Student: The target is A-type ATP synthase subunit F from Methanococcus maripaludis: MRIGVVGDPDVVVGFRLAGLTDVYEVKSPEQAAKAIEELNNNSEIGLIITTERIGEQIRDSISGVKKIVVEVPDKNGPIVRENDPVKVLVRNAVGVDIK

The starting antibody Fv, numbered sequentially along each chain, is: VH: QVQLVQSGAEVKKPGSSVKVSCKASGGTFRNLVLSWVRQAPGQGLEWMGWIIVLVGMANYAQKFQGRVIITADESSNTAYMELNSLKSEDTAVYYCAKHPSKRDGDTLYISLNLPSIWGQGTMVTVSS VL: DIVLTQTPLSLPVSLGDQASISCRSSQSLLSEYGTTRLHWYLQKPGQSPKLLIYKVSNRFSGVPDRFSGSGSGTDFTLKISRVEAEDLGVYFCSQSVSISSVTFGAGTKLELK

Structure prediction before any mutation:
């Protein structure tokens, strides 16, 4: 079971640095919709990490997503992100199957 | 309707480790996101980390990075928090808590870092 | 880390009173998307915490409508329009702006005069 990530540049950079490959950087609703559609159609993807903004877009305009969607803060939250390295978060998901 | 039942109280010596369990019922365990939060006597709440059970991905508060390991076992519907190199300052009640979820059609949405349903807590006392 | 400062630390009331609890953040929690991740919990004596209000003003399932939340930026308020005995306990505000950081206020104890 793999993880897909859809978000703004600041969100996705950390996930890429942590080694995730199914990461989509999006700058518009149209790009976000396309990324979600591709992830939803990928049977290896069981979980999508995205922002609250994109989650609302999924609910409002994109139907048939059959995945778990974990919503995180948007990139426009507090500017201080140095002590919140996404890298640590993703390393455990890639390297260890605790199940 | 998810219920979280935690393991019993423990007394530990400084330098040792503790592993607290959190057994879930009344839902689909693999779909959970769980946090661990502690409360020292007479003190406020400290978030320790979370785990996304489906993929086994955990994330930790900076303060606990390197000392805490959060895991989940789907075969027993149980999550674990292990805290190493215990000090007297680690004396606290340790809680597991579920992040809220909402199903909309075939999609399950989970709001990260919003613990909502909490276990009963596990007292861990660290003393010589 | 974002520090949350609650006032007052103790709030003596009579049943039926209105109650108001303040939470101030060391940094603005304002978001351009309009989602502010400021939450409220109640811990009754001898119990684990329970979520009351999430994202400033949304009542969690089963929470009575006498509870309301408001605020923006750095200043947030929880109000109880008519205090009942079951409302006594310690109230915590919490913020979850970052995926790797959740912090809580020190708590406000709501107790009988």
């Amino acid at each position: 079971m793999r993880i897909g990530v859809v978000g703004d540049p600041d969100v996705v950079v950390g996930f890429r640095l942590a080694g995730l490959t199914d990461v989509y950087e999006v700058k518009s609703p149209e790009q976000a919709a396309k990324a979600i559609e591709e992830l939803n159609n990928n049977s290896e993807i069981g979980l999508i990490i995205t922002t609250e903004r994109i989650g609302e877009q999924i609910r409002d305009s994109i139907s048939g997503v059959k995945k778990i969607v974990v919503e995180v803060p948007d990139k426009n939250g507090p500017i201080v992100r140095e002590n919140d390295p996404v890298k640590v978060l993703v390393r455990n998901a890639v390297g260890v199957d605790i199940k | 309707q998810v219920q979280l039942v935690q393991s019993g109280a423990e007394v530990k010596k400084p330098g040792s480790s503790v592993k607290v369990s959190c057994k879930a019922s009344g839902g689909t365990f693999r779909n959970l996101v769980l946090s661990w939060v502690r409360q020292a006597p007479g003190q406020g709440l400290e978030w320790m980390g979370w785990i996304i059970v489906l993929v086994g991905m955990a994330n930790y508060a900076q303060k606990f990075q390197g000392r805490v390991i959060i895991t989940a076992d789907e075969s027993s519907n149980t999550a674990y928090m292990e805290l190493n190199s215990l000090k007297s300052e680690d004396t606290a009640v340790y809680y597991c808590a579920k992040h809220p979820s909402k199903r909309d059609g075939d999609t399950l949405y989970i709001s990260l870092n919003l613990p909502s349903i909490w276990g009963q807590g596990t007292m861990v006392t660290v003393s010589s | 880390d974002i520090v949350l400062t609650q006032t007052p630390l103790s709030l003596p009331v009579s049943l039926g009173d209105q109650a108001s609890i303040s939470c101030r953040s060391s940094q603005s929690l304002l978001s351009e998307y309009g989602t502010t991740r400021l939450h409220w919990y109640l811990q009754k004596p001898g119990q684990s915490p329970k979520l009351l209000i999430y994202k400033v003003s949304n009542r969690f399932s089963g929470v009575p409508d006498r509870f309301s939340g408001s605020g923006s930026g750095t200043d947030f308020t929880l109000k109880i329009s008519r205090v009942e005995a079951e409302d006594l306990g310690v109230y915590f505000c919490s913020q979850s702006v970052s995926i790797s950081s959740v912090t809580f206020g020190a708590g406000t104890k709501l107790e009988l005069k």

Tutor: Every structure and binding outcome here is a prediction, with no experiment behind it.

Student: Is VH Tyr109Trp with VL Val97Thr harmful or helpful to the complex?

Tutor: Helpful, by prediction, so this variant becomes the incumbent. In CDR-H3, the tyrosine touches target Ile58, Arg59 and Val69. Tryptophan keeps the last two and reaches Gly55, Ile62 and Glu71, plausibly because its broader ring covers this partly nonpolar surface better. VL residue 97 only grazes the target either way. The pose also shifts, and neither mutation can take sole credit.

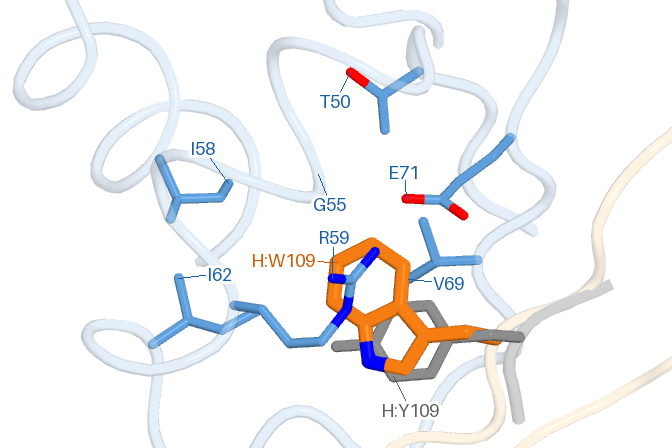
VH Tyr109Trp near target Arg59, Ile62, Val69 and Glu71, with the old side chain gray, the new one orange and target residues blue. Only one of the repeated predictions is pictured each time, with dashes for its possible hydrogen bonds; the text goes by what most predictions agree on, which may be fewer bonds.

Student: Could you say whether VL Arg37Asn is a favourable change?

Tutor: Yes, it is predicted to be favourable and is kept. This CDR-L1 arginine forms a salt bridge with target Glu52 and touches Pro73. Asparagine hydrogen-bonds to Glu52 instead, and VH Asn113 now does too. A compact polar group may let the neighbouring loops settle closer.

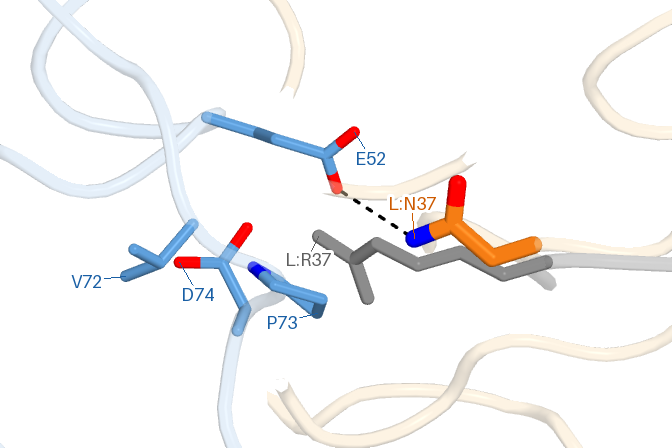
VL Arg37Asn near target Glu52 and Pro73.

Student: Assess whether VH Lys102Trp damages binding.

Tutor: It doesn't; predicted binding improves, and the mutation stays. The lysine has no lasting target contact, whereas tryptophan lies against target Glu71, probably adding buried surface. Further along CDR-H3, VH Asp106 gains a salt bridge to target Lys66, and VH Thr107 a hydrogen bond to the backbone of target Ser63.

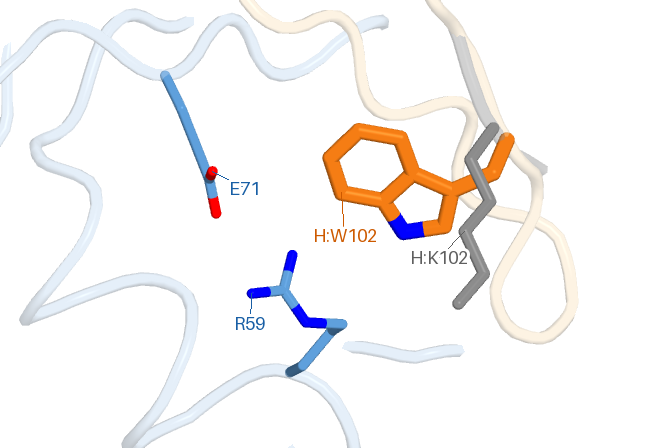
VH Lys102Trp near target Arg59 and Glu71.

Student: How does VH Trp109Met with VH Leu112Val look for binding?

Tutor: Very poor; modelled binding deteriorates sharply, so the incumbent stands. Methionine loses the ring's contacts with target Gly55 and Arg59. Valine still touches target Val72 but loses Val70 and the backbone hydrogen bond to Glu71, and the pose shifts. These smaller side chains may seat CDR-H3 less well, though their effects cannot be separated.

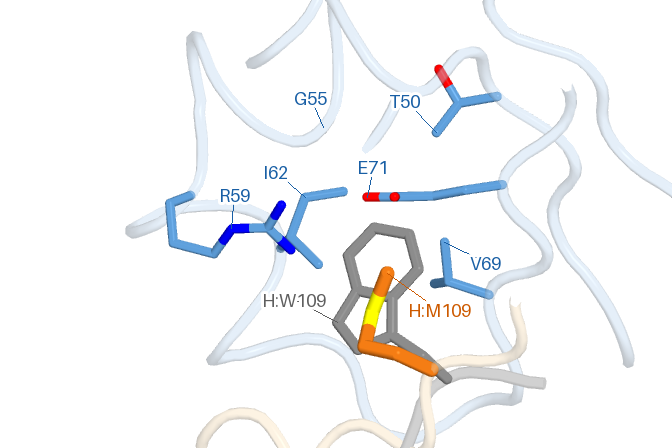
VH Trp109Met near target Gly55, Arg59, Ile62 and Val69.

Student: Is VH Ile110Tyr with VL Tyr33Asn harmful or helpful?

Tutor: Very harmful in the prediction, and both are dropped. VH residue 110 keeps its backbone bonds to target Val69 and Glu71, and touches Val70 as well as Ile68. VL residue 33 trades a hydrogen bond with target Asp8 for one with Asp74, while VL Leu30 loses its backbone bond to target Gly77. Crowding at the target strand or a loosened CDR-L1 could be responsible.

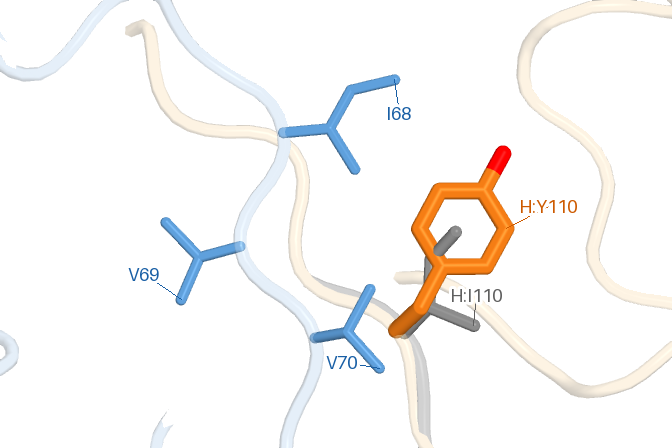
VH Ile110Tyr near target Ile68, Val69 and Val70, with the old binder laid onto the new pose.

Student: Is VL Leu30Ser with VL Glu32Val a favourable change?

Tutor: It is computed to be neutral, so the incumbent remains. Both positions keep their backbone hydrogen bonds, to target Gly77 and Lys75 respectively, which may explain the tolerance. Removing the negative charge near target Asp10 brings no evident gain in this pairing.

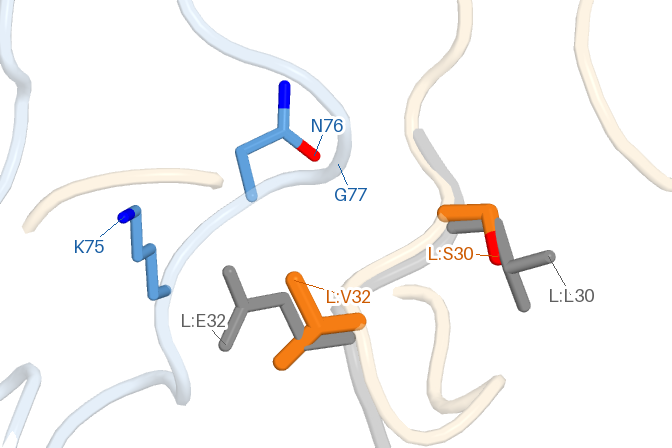
VL Leu30Ser and Glu32Val near target Lys75, Asn76 and Gly77, with the old binder laid onto the new pose.

Student: Assess whether VL Asn37Lys damages binding.

Tutor: It does; predicted binding suffers, and asparagine stays. Lysine replaces the hydrogen bond to target Glu52 with a salt bridge and touches Pro73, as arginine does. Meanwhile VH Asn113 loses target Pro73, and VL Ser31 loses target Asp74. Both long, positive residues trail asparagine, suggesting that fit matters more here than charge pairing.

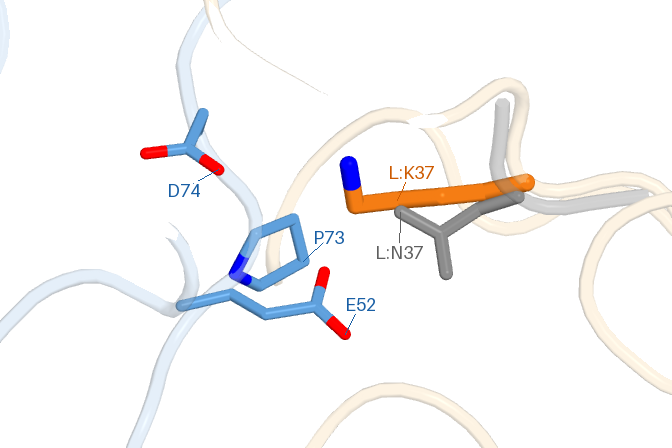
VL Asn37Lys near target Glu52, Pro73 and Asp74, with the old binder laid onto the new pose.

Student: How does VH Gly105Ile look?

Tutor: Very poor; expected binding falls steeply, and the variant is discarded. The glycine only brushes target Ser63, and the variant cannot be placed reliably, so contacts offer no explanation. CDR-H3 may need a backbone shape that glycine allows and branched isoleucine resists.

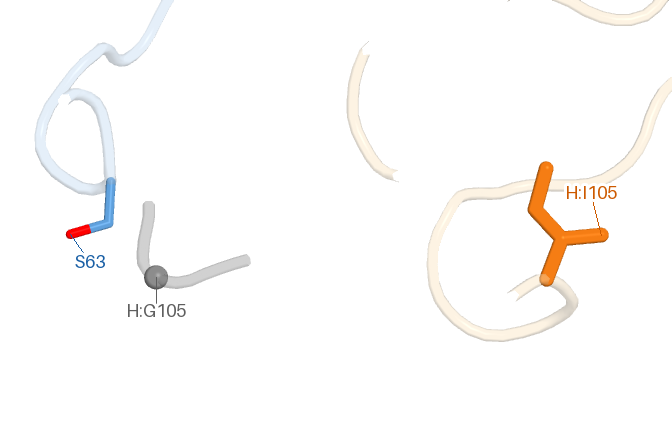
VH Gly105Ile near target Ser63, with the variant laid onto the earlier design's pose.

Student: Is VL Leu30Val harmful or helpful?

Tutor: Neither; the prediction is roughly neutral, and leucine is retained. The backbone bond to target Gly77 survives, as it does with serine, so the side chain seems secondary.

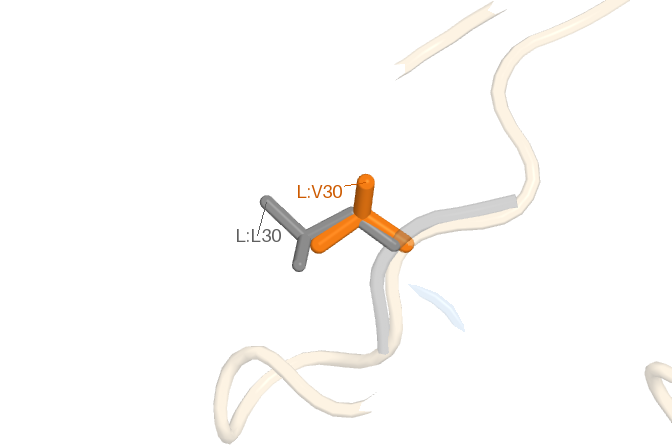
VL Leu30Val, with the old binder laid onto the new pose and no target residue close enough to draw.

Student: Could you say whether VH Pro100Lys with VL Glu32Arg is favourable?

Tutor: Yes, favourable as modelled, and both join the incumbent. Arginine turns a like-charge approach to target Asp10 into a salt bridge, keeps the backbone bond to Lys75 and adds one to Val80. VH residue 100 has no stable target contact before or after, but replacing proline could alter the flexibility of CDR-H3. Either mutation might supply the gain.

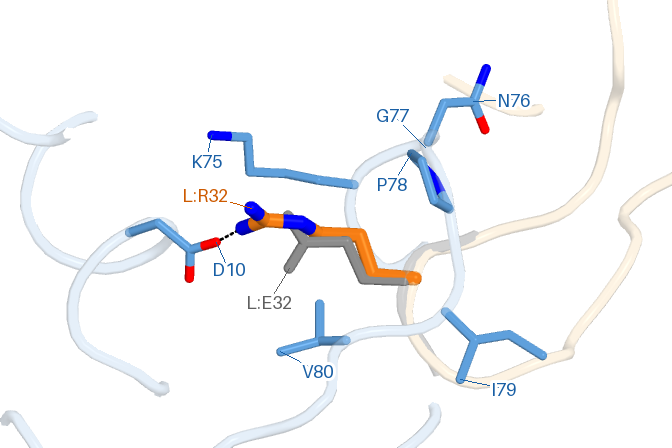
VL Glu32Arg near target Asp10, Lys75 and Val80.

Student: Assess whether VH Asn113Gly with VL Arg32Ser damages binding.

Tutor: It doesn't; computed binding is stable, though neither is adopted. Glycine gives up the contact with target Pro73. Serine loses the links to target Asp10 and Val80 and only skims Lys75. These losses cost surprisingly little, which argues against the salt bridge being essential.

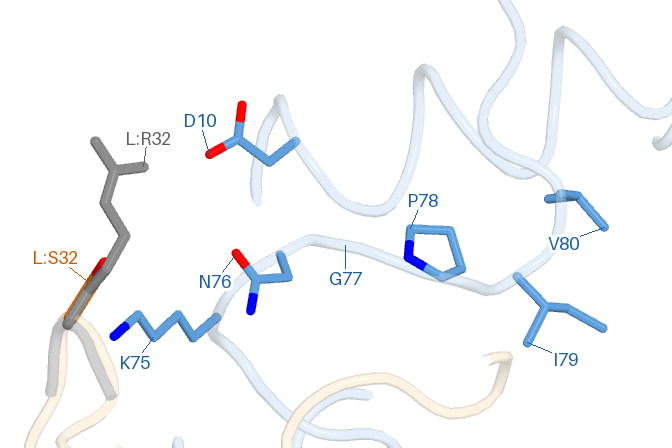
VL Arg32Ser near target Asp10, Lys75 and Val80.

Student: How does VH Leu112Arg with VL Gly34Asp look?

Tutor: Very poor; predicted binding deteriorates greatly, and the incumbent holds. Arginine keeps target Val70 and the backbone bond to Glu71 but loses Val72. VL residue 34 hardly reaches target Ile79 in either form. Placing a charge against the target's valines is a likely cost, although the aspartate may contribute.

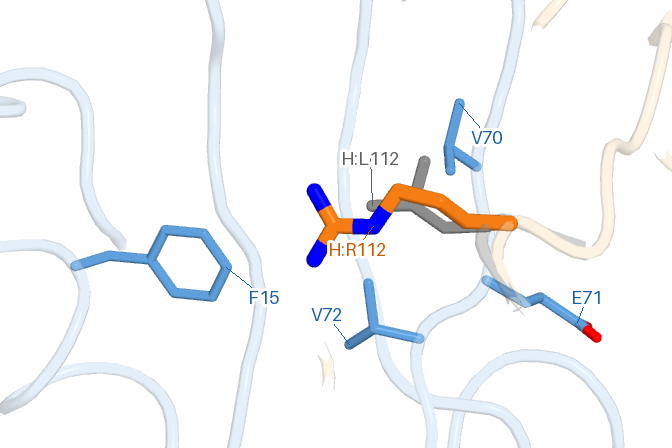
VH Leu112Arg near target Phe15, Val70, Glu71 and Val72.

Student: Is VH Asp106Ser harmful or helpful?

Tutor: Neither; it is modelled as about neutral, and aspartate stays. Serine preserves the backbone pairing with target Ser63 and replaces packing against Gly64 with hydrogen bonds to the backbones of both. Either small polar residue appears to suit this loop.

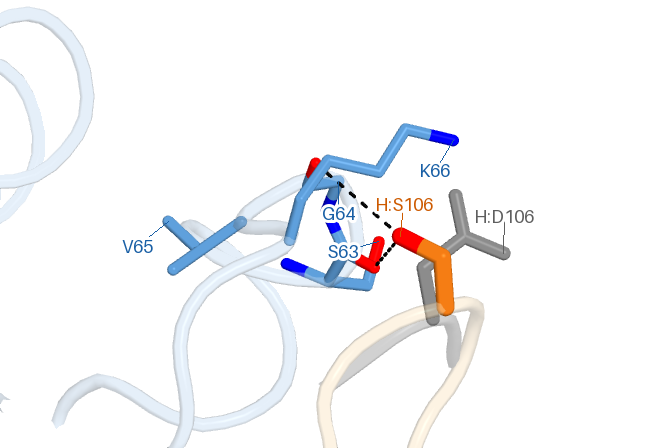
VH Asp106Ser near target Ser63 and Gly64.

Student: Is VH Leu108Arg a favourable change?

Tutor: No, it is predicted to be unfavourable and is dropped. The backbone bond to target Val69 persists, but the side chain leaves Ile68 for Lys66 and Lys67, hydrogen-bonding to the Lys66 backbone. That bond probably cannot repay the lost nonpolar packing and the proximity of like charges.

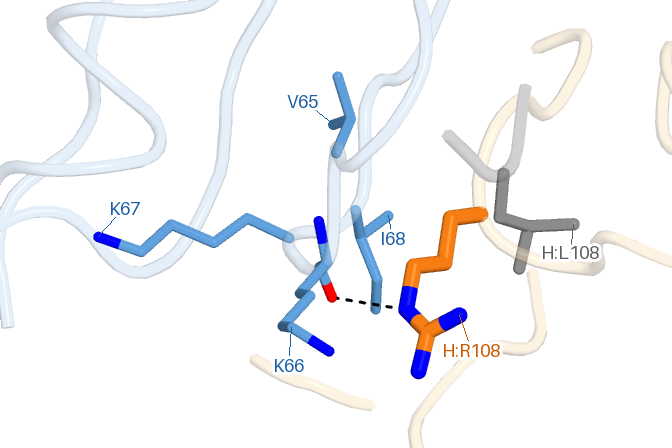
VH Leu108Arg near target Lys66, Lys67 and Ile68, with the old binder laid onto the new pose.

Student: Assess whether VL Arg32Ile damages binding.

Tutor: It doesn't; expected binding holds steady, and the incumbent keeps arginine. Isoleucine loses the salt bridge to target Asp10, retains the packing and backbone bonds with Lys75 and Val80, and also touches Gly77. This single mutation suggests that the positive charge is dispensable.

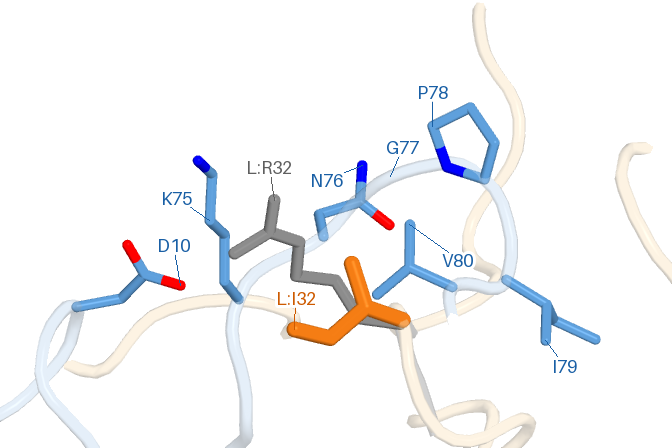
VL Arg32Ile near target Asp10, Lys75, Gly77 and Val80.

Student: How does VL Gly34Ser with VL Ile99Val look?

Tutor: Unremarkable, with predicted binding about unchanged, so neither is carried forward. Serine loses a glancing touch on target Ile79. In CDR-L3, the shorter valine keeps target Val72 but no longer reaches Pro73, apparently an affordable loss.

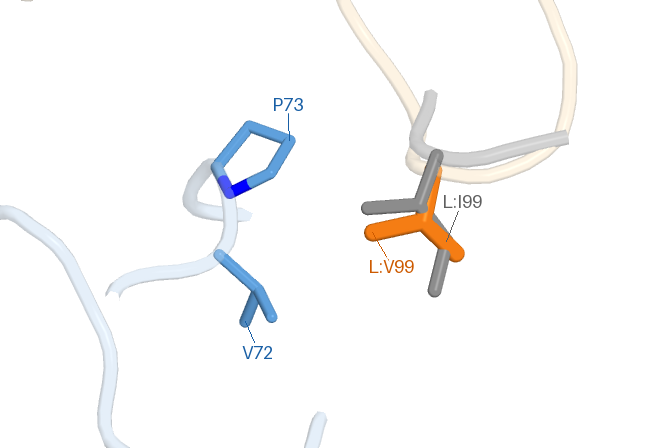
VL Ile99Val near target Val72 and Pro73.

Student: Which design is best overall?

Tutor: The incumbent carrying VH Pro100Lys, Lys102Trp and Tyr109Trp with VL Glu32Arg, Arg37Asn and Val97Thr. It is predicted to bind far better than the start, with a confidently modelled interface. Its sequence is: VH: QVQLVQSGAEVKKPGSSVKVSCKASGGTFRNLVLSWVRQAPGQGLEWMGWIIVLVGMANYAQKFQGRVIITADESSNTAYMELNSLKSEDTAVYYCAKHKSWRDGDTLWISLNLPSIWGQGTMVTVSS VL: DIVLTQTPLSLPVSLGDQASISCRSSQSLLSRYGTTNLHWYLQKPGQSPKLLIYKVSNRFSGVPDRFSGSGSGTDFTLKISRVEAEDLGVYFCSQSTSISSVTFGAGTKLELK

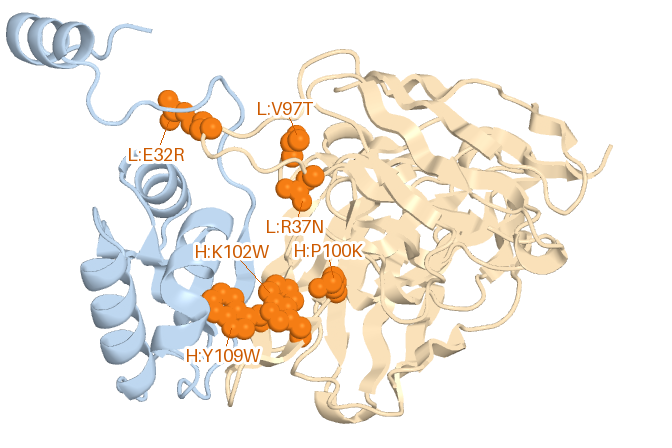
The whole final complex, with the target pale blue, the binder pale orange and side chains that differ from the start as orange spheres.

Student: What does this target want from a binder?

Tutor: The predictions favour a CDR-H3 that pairs its backbone with the target strand at Val69 and Glu71, while aliphatic VH Leu108, Ile110 and Leu112 cover target Ile68, Val70 and Val72. They favour broad rings near target Arg59 and Glu71, most clearly VH Trp102 and probably VH Trp109, and a compact, neutral VL Asn37 facing target Glu52. Nonpolar CDR-H2 residues also cover target Met1, Ile3 and Leu47, and VL Lys55 pairs with target Glu52, though no variant tests them.

VL positions 30 and 32 and VH position 106, which bond through their backbones, tolerate different side chains. The predictions argue against long positive residues at VL 37, arginine at VH 108 and branched bulk at VH Gly105. Paired mutations give a less certain warning against shrinking VH Trp109, shrinking or charging VH Leu112, enlarging VH Ile110, and removing the VL Tyr33 ring from target Arg53 and Asp74.